The target was tRNA (cytidine(34)-2'-O)-methyltransferase.

Target sequence: MLALYQPDIPQNCGTMLRLCACLGVEAAIIEPAGFPVSDRHFRRAGMDYLDQVALSRHVSFTAFRAWQIETGRRLVLLSTKASQPYTDFTFRPDDILLMGRESAGVPEAVHASADARVVIPLRPPMRSLNVAVAAAMVLGEALRQVGALAKVMDAPRASL

Starting binder sequence: QTPFEFFEEILRSEEFPPLLSEQDREDLRYILEYYKKYADDEEDREYIFELFMDLIKAILRRV

Predicted starting complex, target first:
């Protein structure tokens, strides 16, 4: 699952949802977002793939965290403050990858509440990637590790 | 009464303060600031109002 913490840039949110649709990954939006996250708003942005993503909305991080604890899924935060490279982390099939806000990341309380924290190592003096690019890198590695990355020749759709 | 004045009145209400966590207060304030920023469109105002009310309902359902 890819979870978006209070997404504040519509284009990056749409890119991450398209990523989930293309890779067959569940998505979650943790409100309040920085823009209206309505079907109308996404359709005006030309997002005709929303029917292809299992998208859930959570009214707050508190509601999301309660749901996440109840499911027993591990919460893995991508953070520039983390020390463990994501390539060294062992992902599980039911992990939830948490992406912070483009402009502000996540609050300290959210950062502390994650079950694990990973970083994308960047060449100095670089400090950050676009959030959708970062999500693609980490999600791609996680899916590769668990054997869930789609193969062009073997795996059309689950609903053949 | 504007939706903004309604939100501020709810935030000041003595009925809600004992139930609100620090994170809930931050989320409600963020929605209020968000409303000020994106209040140009009636459908967007309605979405944000419903989001605020849904958060309040979720808080009240919490034991």
């Amino acid at each position: 699952m890819l979870a978006l913490y209070q997404p504040d840039i519509p284009q990056n949110c749409g890119t991450m949802l398209r990523l989930c649709a293309c890779l067959g990954v569940e998505a979650a939006i943790i409100e309040p977002a920085g823009f209206p996250v309505s079907d109308r708003h996404f359709r005006r942005a030309g997002m005709d793939y929303l029917d292809q993503v299992a998208l859930s909305r959570h009214v707050s991080f508190t509601a999301f965290r309660a749901w996440q604890i109840e499911t027993g899924r591990r919460l893995v935060l991508l953070s520039t403050k983390a020390s463990q490279p994501y390539t060294d982390f062992t992902f599980r099939p039911d992990d939830i990858l948490l992406m912070g806000r483009e402009s502000a990341g996540v609050p300290e309380a959210v950062h502390a509440s994650a079950d694990a924290r990973v970083v994308i190592p960047l060449r100095p003096p670089m400090r950050s990637l676009n959030v959708a690019v970062a999500a693609a890198m980490v999600l791609g590695e996680a899916l590769r590790q668990v054997g869930a990355l789609a193969k062009v020749m073997d795996a059309p759709r689950a609903s053949l | 009464q504007t939706p903004f004045e309604f939100f501020e009145e709810i935030l000041r209400s003595e009925e809600f303060p004992p139930l609100l966590s620090e994170q809930d207060r931050e989320d409600l304030r963020y929605i209020l600031e968000y409303y000020k920023k994106y209040a140009d469109d009636e459908e967007d105002r309605e979405y944000i109002f419903e989001l605020f009310m849904d958060l309040i309902k979720a808080i009240l359902r919490r034991v």

All structures and binding outcomes described here were predicted by computer, not measured.

## Step 1: Y34L

Y34L replaced Tyr34 in helix 2 of the starting binder, which could not be placed reliably on the target. The variant ranked far better and became the template. Leu34 lay against target Gly34, suggesting that a smaller hydrophobic side chain let the helix settle against this loop.

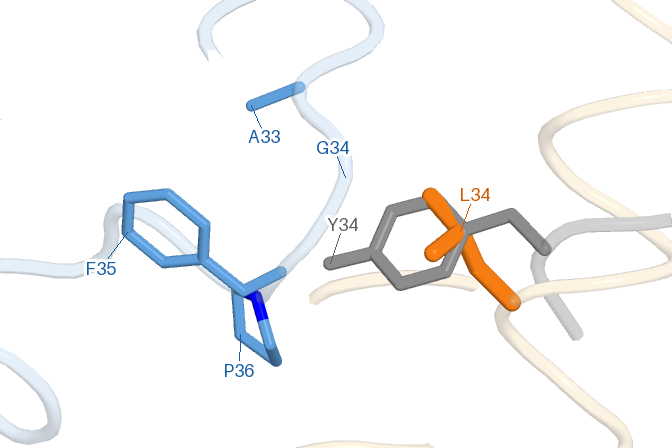
Y34L with target Ala33, Gly34, Phe35 and Pro36, showing the old side chain in gray, the new one in orange and target residues in blue. These views use one predicted model apiece and draw its polar contacts as dashes; a bond that most other predictions lack is treated as absent in the text.

## Step 2: Y47V

Y47V replaced a helix 3 tyrosine that hydrogen-bonded to target Glu31 and lay across Pro36, Val37 and Ser38. Predicted binding was essentially unchanged, and the template was kept. Valine still touched target Pro36 and Ser38, so the hydrogen bond appeared dispensable here.

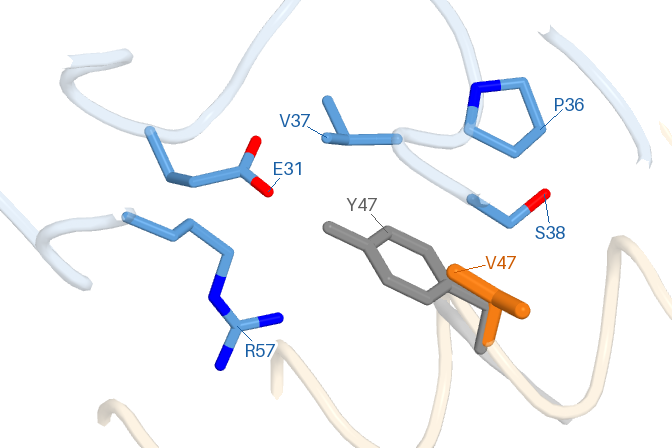
Y47V with target Glu31, Pro36, Val37 and Ser38.

## Step 3: Y47M+L55M

Y47M+L55M changed the same tyrosine along with Leu55, which contacted target Val59 from farther along helix 3. The pair ranked worse and was dropped. The methionines preserved the packing partners of both positions, and binder Tyr38 gained contact with target His41. The bond to target Glu31 was lost, but valine had tolerated that, so the contacts did not explain the decline.

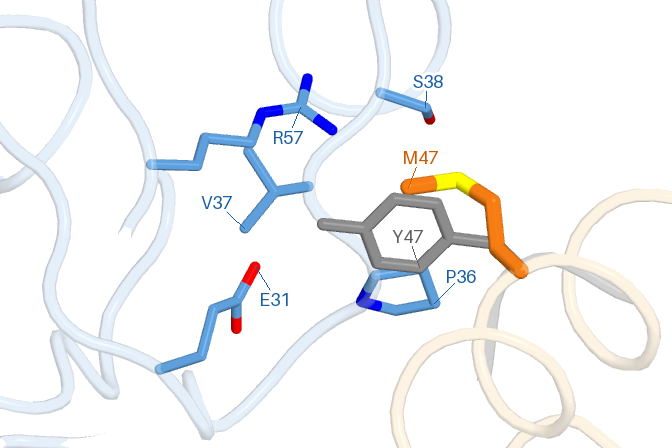
Y47M beside target Glu31, Pro36, Val37 and Ser38.

## Step 4: D27P

D27P replaced a helix 2 aspartate that hydrogen-bonded to target Gln6 and rested on Pro32. Predicted binding was greatly reduced, so Asp27 stayed. Proline still touched target Pro32 but made no hydrogen bond. Having no backbone amide hydrogen, it may also have distorted the helix.

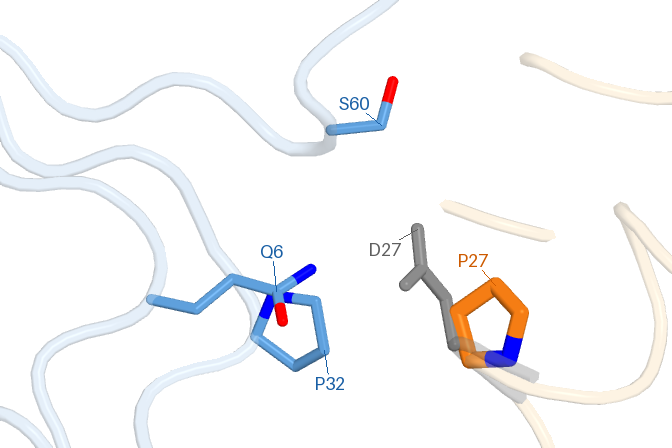
D27P with target Gln6, Pro32 and Ser60.

## Step 5: F4L+Y30K

F4L+Y30K changed Phe4 in helix 1, which had no persistent target contact, and Tyr30 in helix 2, which lay against target Pro32 and Gly34. The pair was expected to enhance affinity and became the template.

Lys30 formed a salt bridge with target Asp8 and hydrogen-bonded to the backbone of Pro32 while still packing there, although it came near the like charge of target Arg101. Binder Leu34 also reached target Phe35, while Leu4 stayed off the interface. The new polar contacts looked favorable, but this step could not separate the two substitutions.

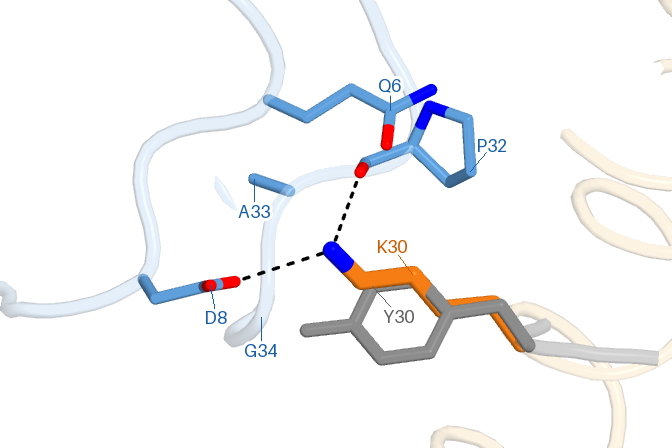
Y30K with target Gln6, Asp8, Pro32 and Gly34.

## Step 6: D27Y+L51S

D27Y+L51S replaced Asp27, the partner of target Gln6 and Pro32, and helix 3 Leu51, which packed against target Glu31 and Pro32. The variant ranked far worse and was discarded. It no longer had a reliable docked position. A bulky ring at 27 and a small polar group at 51 plausibly disrupted the fit around target Pro32, though either might have sufficed.

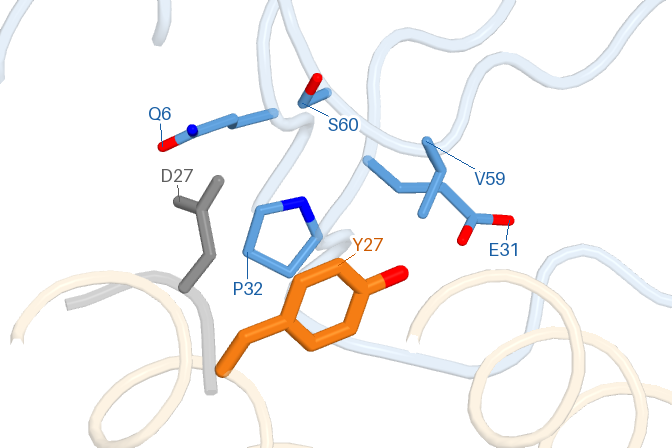
D27Y with target Gln6, Glu31, Pro32 and Val59.

## Step 7: Q23V+Y47D

Q23V+Y47D changed helix 2 Gln23, which only grazed target Tyr5, Gln6 and Pro107, and Tyr47, which spanned target Glu31 and Pro36 to Ser38. Predicted binding was reduced, and the template stood. Val23 made no lasting contact. Asp47 hydrogen-bonded to target Ser38 and formed a salt bridge with Arg40, but gave up the tyrosine's packing. The cost of stripping water from a carboxylate may have outweighed those bonds, although Q23V could also have contributed.

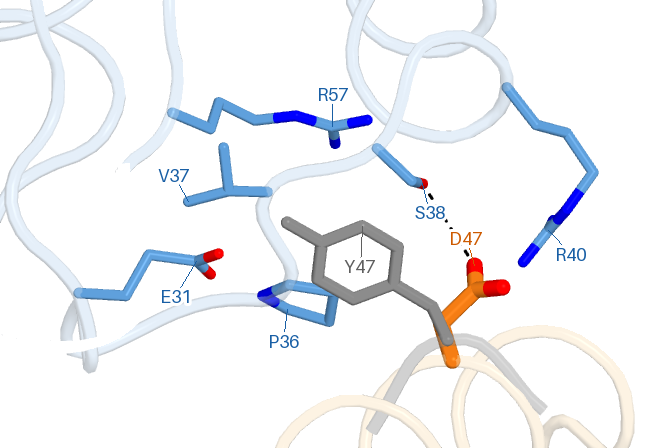
Y47D with target Glu31, Pro36, Ser38 and Arg40.

## Step 8: K30Y

K30Y restored the original tyrosine in place of the lysine that bonded to target Asp8 and the Pro32 backbone. The variant ranked about the same, and Lys30 was retained. Tyr30 lay along target Pro32, Ala33 and Gly34, and binder Ile48 gained packing against target Pro36. Packing could apparently stand in for the polar bonds. This also suggested that F4L had contributed in step 5, for reasons the contacts did not reveal.

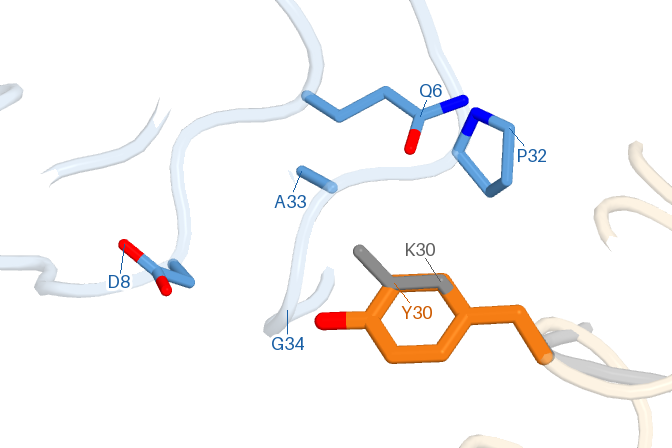
K30Y with target Asp8, Pro32, Ala33 and Gly34.

## Step 9: Y47A+I48F

Y47A+I48F altered neighbors in helix 3: Tyr47, against target Glu31 and Pro36 to Ser38, and Ile48, which just brushed target Pro36. Predicted binding hardly moved, and neither was adopted. Ala47 had no steady contact, whereas Phe48 packed against target Phe35 and Pro36, and binder Leu34 lost its contact with Phe35. The new ring may have compensated for the one removed.

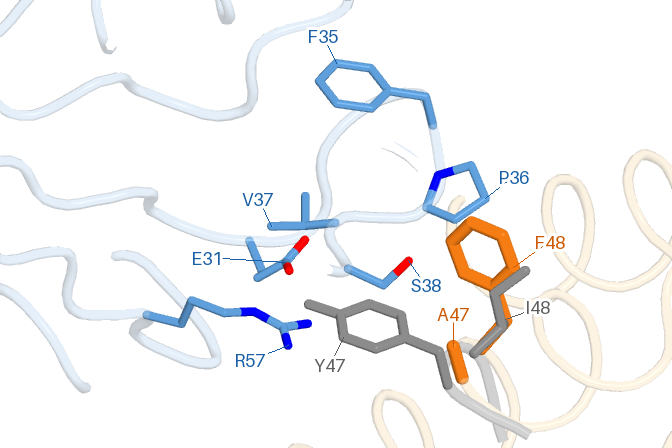
Y47A+I48F with target Glu31, Phe35, Pro36, Val37 and Ser38.

## Step 10: D27E+Y47L

D27E+Y47L lengthened the acid that bonded to target Gln6 and replaced the tyrosine lying over target Pro36 to Ser38. The pair was expected to reduce affinity and was not kept. Glu27 preserved the contacts with target Gln6 and Pro32, but Leu47 only skimmed target Val37 and Ser38. Lost packing on Pro36 was a plausible cause, though a cost from the longer acid could not be excluded.

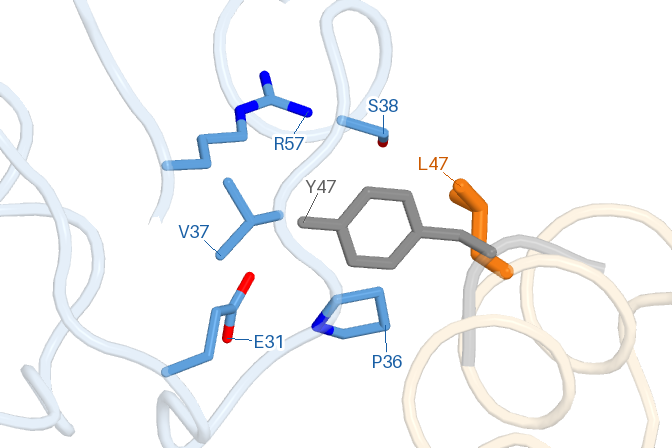
Y47L near target Glu31, Pro36, Val37 and Ser38.

## Step 11: E43K+Y47G

E43K+Y47G reversed the charge of helix 3 Glu43, which packed and formed a salt bridge with target Arg40, and removed the Tyr47 side chain from the target's Pro36 loop. The variant ranked worse, leaving the template in place.

Neither new residue held a target contact, and binder Asp41 lost its salt bridges to target Arg40 and Arg44. New hydrogen bonds from binder Tyr38 and Asp44 to target Asp39 and Ser38, respectively, did not make up the difference. Charge repulsion, lost packing and glycine's tendency to loosen helices could all have played a part.

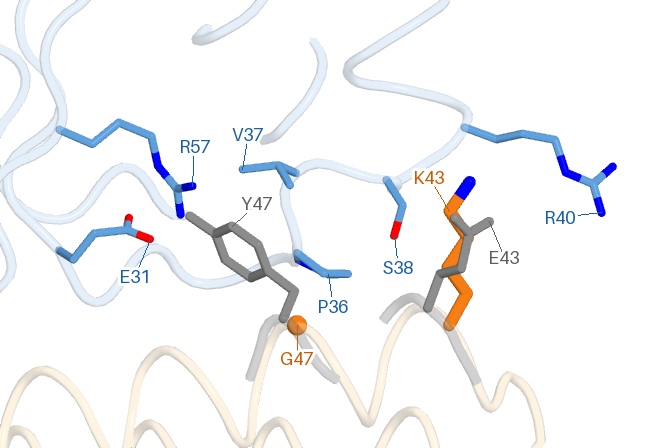
E43K+Y47G with target Glu31, Pro36, Ser38 and Arg40.

## Step 12: L34M+E43L

L34M+E43L replaced Leu34, which touched target Gly34 and Phe35, and Glu43, the partner of target Arg40. Predicted binding was about the same, so the template was retained. Met34 contacted target Phe35 and Pro36, while Leu43 scarcely reached target Arg40. Among other shifts, binder Lys30 and Asp44 gained hydrogen bonds to the target's Gln6 backbone and His41, respectively. The Glu43 salt bridge therefore seemed replaceable.

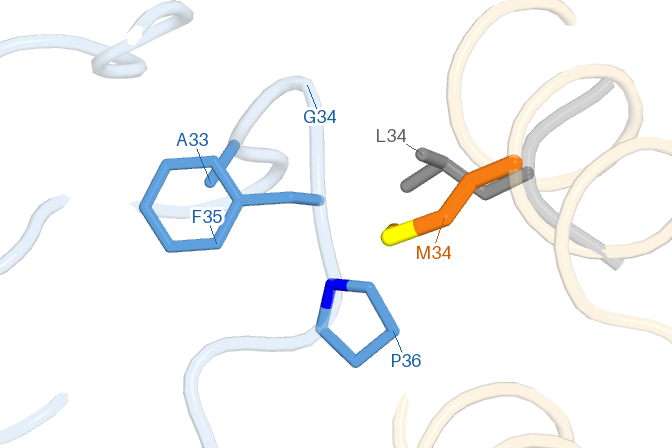
L34M with target Ala33, Gly34, Phe35 and Pro36.

## Step 13: A58K

A58K lengthened a helix 3 residue that had only marginal contact with target Val59. The variant ranked level with the template and was not carried forward. Lys58 packed against Val59, but extra contact at this probably exposed edge seemed to add little.

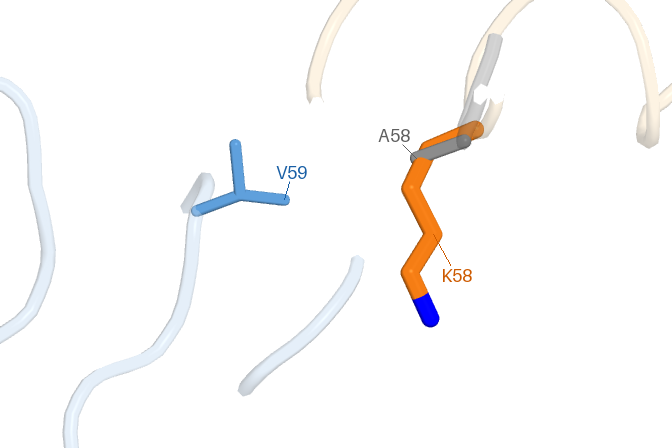
A58K with target Val59.

## Step 14: Y38S+D41K

Y38S+D41K changed helix 2 Tyr38, which rested on target Phe35 and Pro36, and the loop residue Asp41, which formed salt bridges with target Arg40 and Arg44. Predicted binding was effectively unchanged, and the template stayed. Ser38 only grazed target Pro36, and Lys41 sat near the positive charge of target Arg44. The contacts did not explain this tolerance, which suggested that neither original residue was essential.

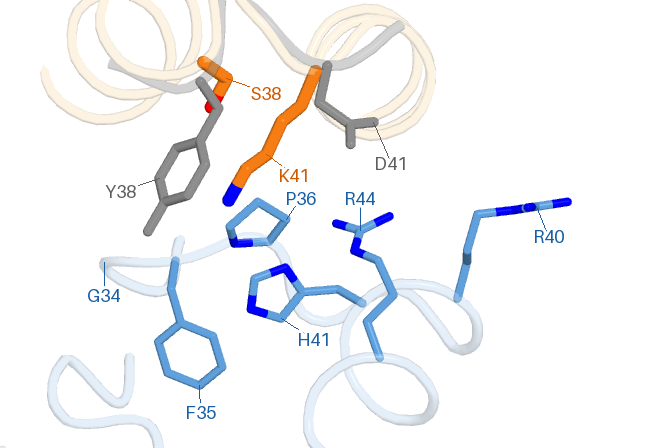
Y38S+D41K with target Phe35, Pro36, Arg40 and Arg44.

## Step 15: F7M+I48F

F7M+I48F replaced helix 1 Phe7, which had no stable target contact, and Ile48, which lightly touched target Pro36. Predicted binding was improved, and this variant became the template.

Phe48 packed against target Phe35 and Pro36, and binder Tyr47 gained a hydrogen bond to the backbone of target Val37. Binder Lys30 was no longer near target Arg101, and Leu34 lost contact with target Phe35. Adjacent rings at 47 and 48 may have covered the loop more fully. Met7 made no steady contact but could have acted through the binder's fold, so neither substitution could be credited alone.

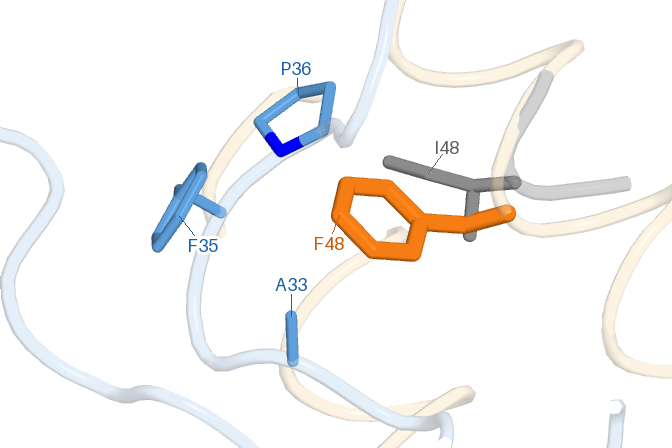
I48F with target Ala33, Phe35 and Pro36.

## Step 16: K30E+D54Y

K30E+D54Y reversed the charge of the lysine bonded to target Asp8 and the Pro32 backbone, and replaced helix 3 Asp54, which brushed target Val59. The pair was expected to reduce affinity sharply and was rejected.

Glu30 made only faint contact with target Gln6 and Pro32, and Tyr54 remained marginal at target Val59. Despite some new contacts elsewhere, binder Asp27 lost its hold on target Gln6 and Pro32, and binder Arg62 left target Thr62. Repulsion between Glu30 and target Asp8 probably shifted helix 2, though D54Y was not tested separately.

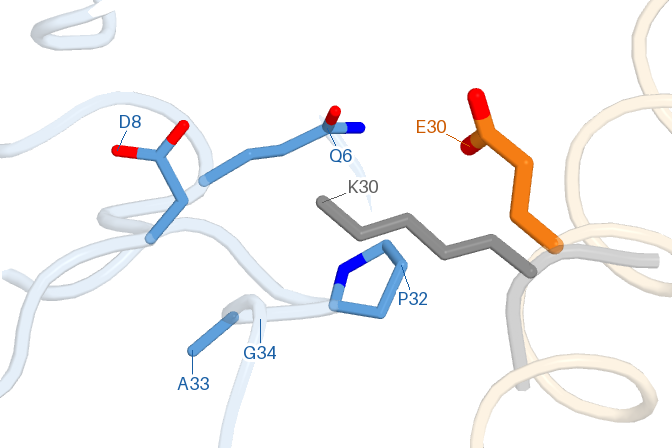
K30E with target Gln6, Asp8 and Pro32.

## Step 17: D41N+F48A

D41N+F48A neutralized the loop aspartate paired with target Arg40 and removed the ring lying on target Phe35 and Pro36. The variant ranked about the same, and the template was kept. Asn41 just reached target Arg44, Ala48 had no lasting contact, and binder Leu34 shifted from target Gly34 to Phe35. That shift may have compensated, but the result cast doubt on Phe48 as the sole source of the gain in step 15.

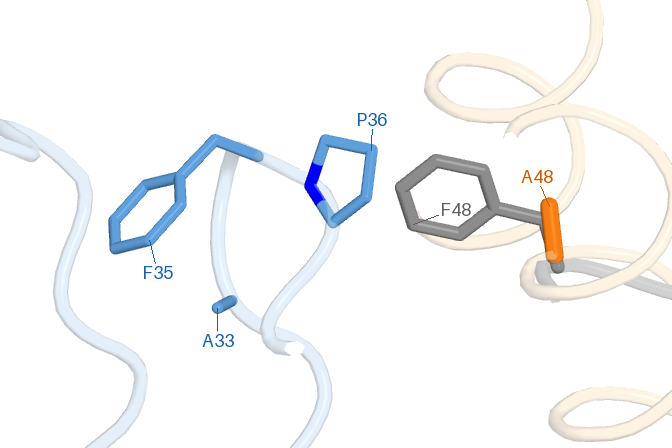
F48A with target Ala33, Phe35 and Pro36.

## What the predictions favored

The best design came from step 15. It carried F4L+F7M+Y30K+Y34L+I48F, ranked far better than the start and had a confidently predicted interface.

Final binder sequence: QTPLEFMEEILRSEEFPPLLSEQDREDLRKILELYKKYADDEEDREYFFELFMDLIKAILRRV

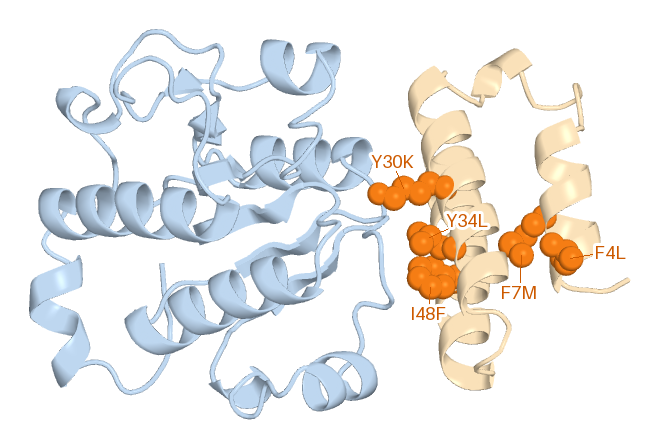
The final complex, with the target in pale blue, the binder in pale orange and side chains that differ from the start as orange spheres.

The predictions favored binder helices 2 and 3 fitted closely around the target loop from Glu31 to Val37. The clearest preference was for an aliphatic side chain over tyrosine at binder position 34, where leucine gave a large gain and methionine was tolerated. Binder Asp27, Ile31 and Leu51 surrounded target Pro32, with Asp27 also bonding to target Gln6, and binder Leu55 covered target Val59. Position 30 accepted either lysine, pairing with target Asp8, or tyrosine, packing along the loop.

Packing against target Pro36 from binder position 47 or 48 also appeared favored, although neither ring was indispensable. Binder Asp41, Glu43 and Asp44 complemented target Arg40, but the charge at 41 or 43 could be given up. Leu4 and Met7 accompanied gains without steady target contacts, so they may have helped indirectly.

The predictions argued most directly against proline at binder position 27. On the weaker evidence of paired substitutions, they also disfavored a bulky ring at 27, an acid at 30, a small polar residue at 51, lysine at 43, and aspartate, glycine, leucine or methionine at 47.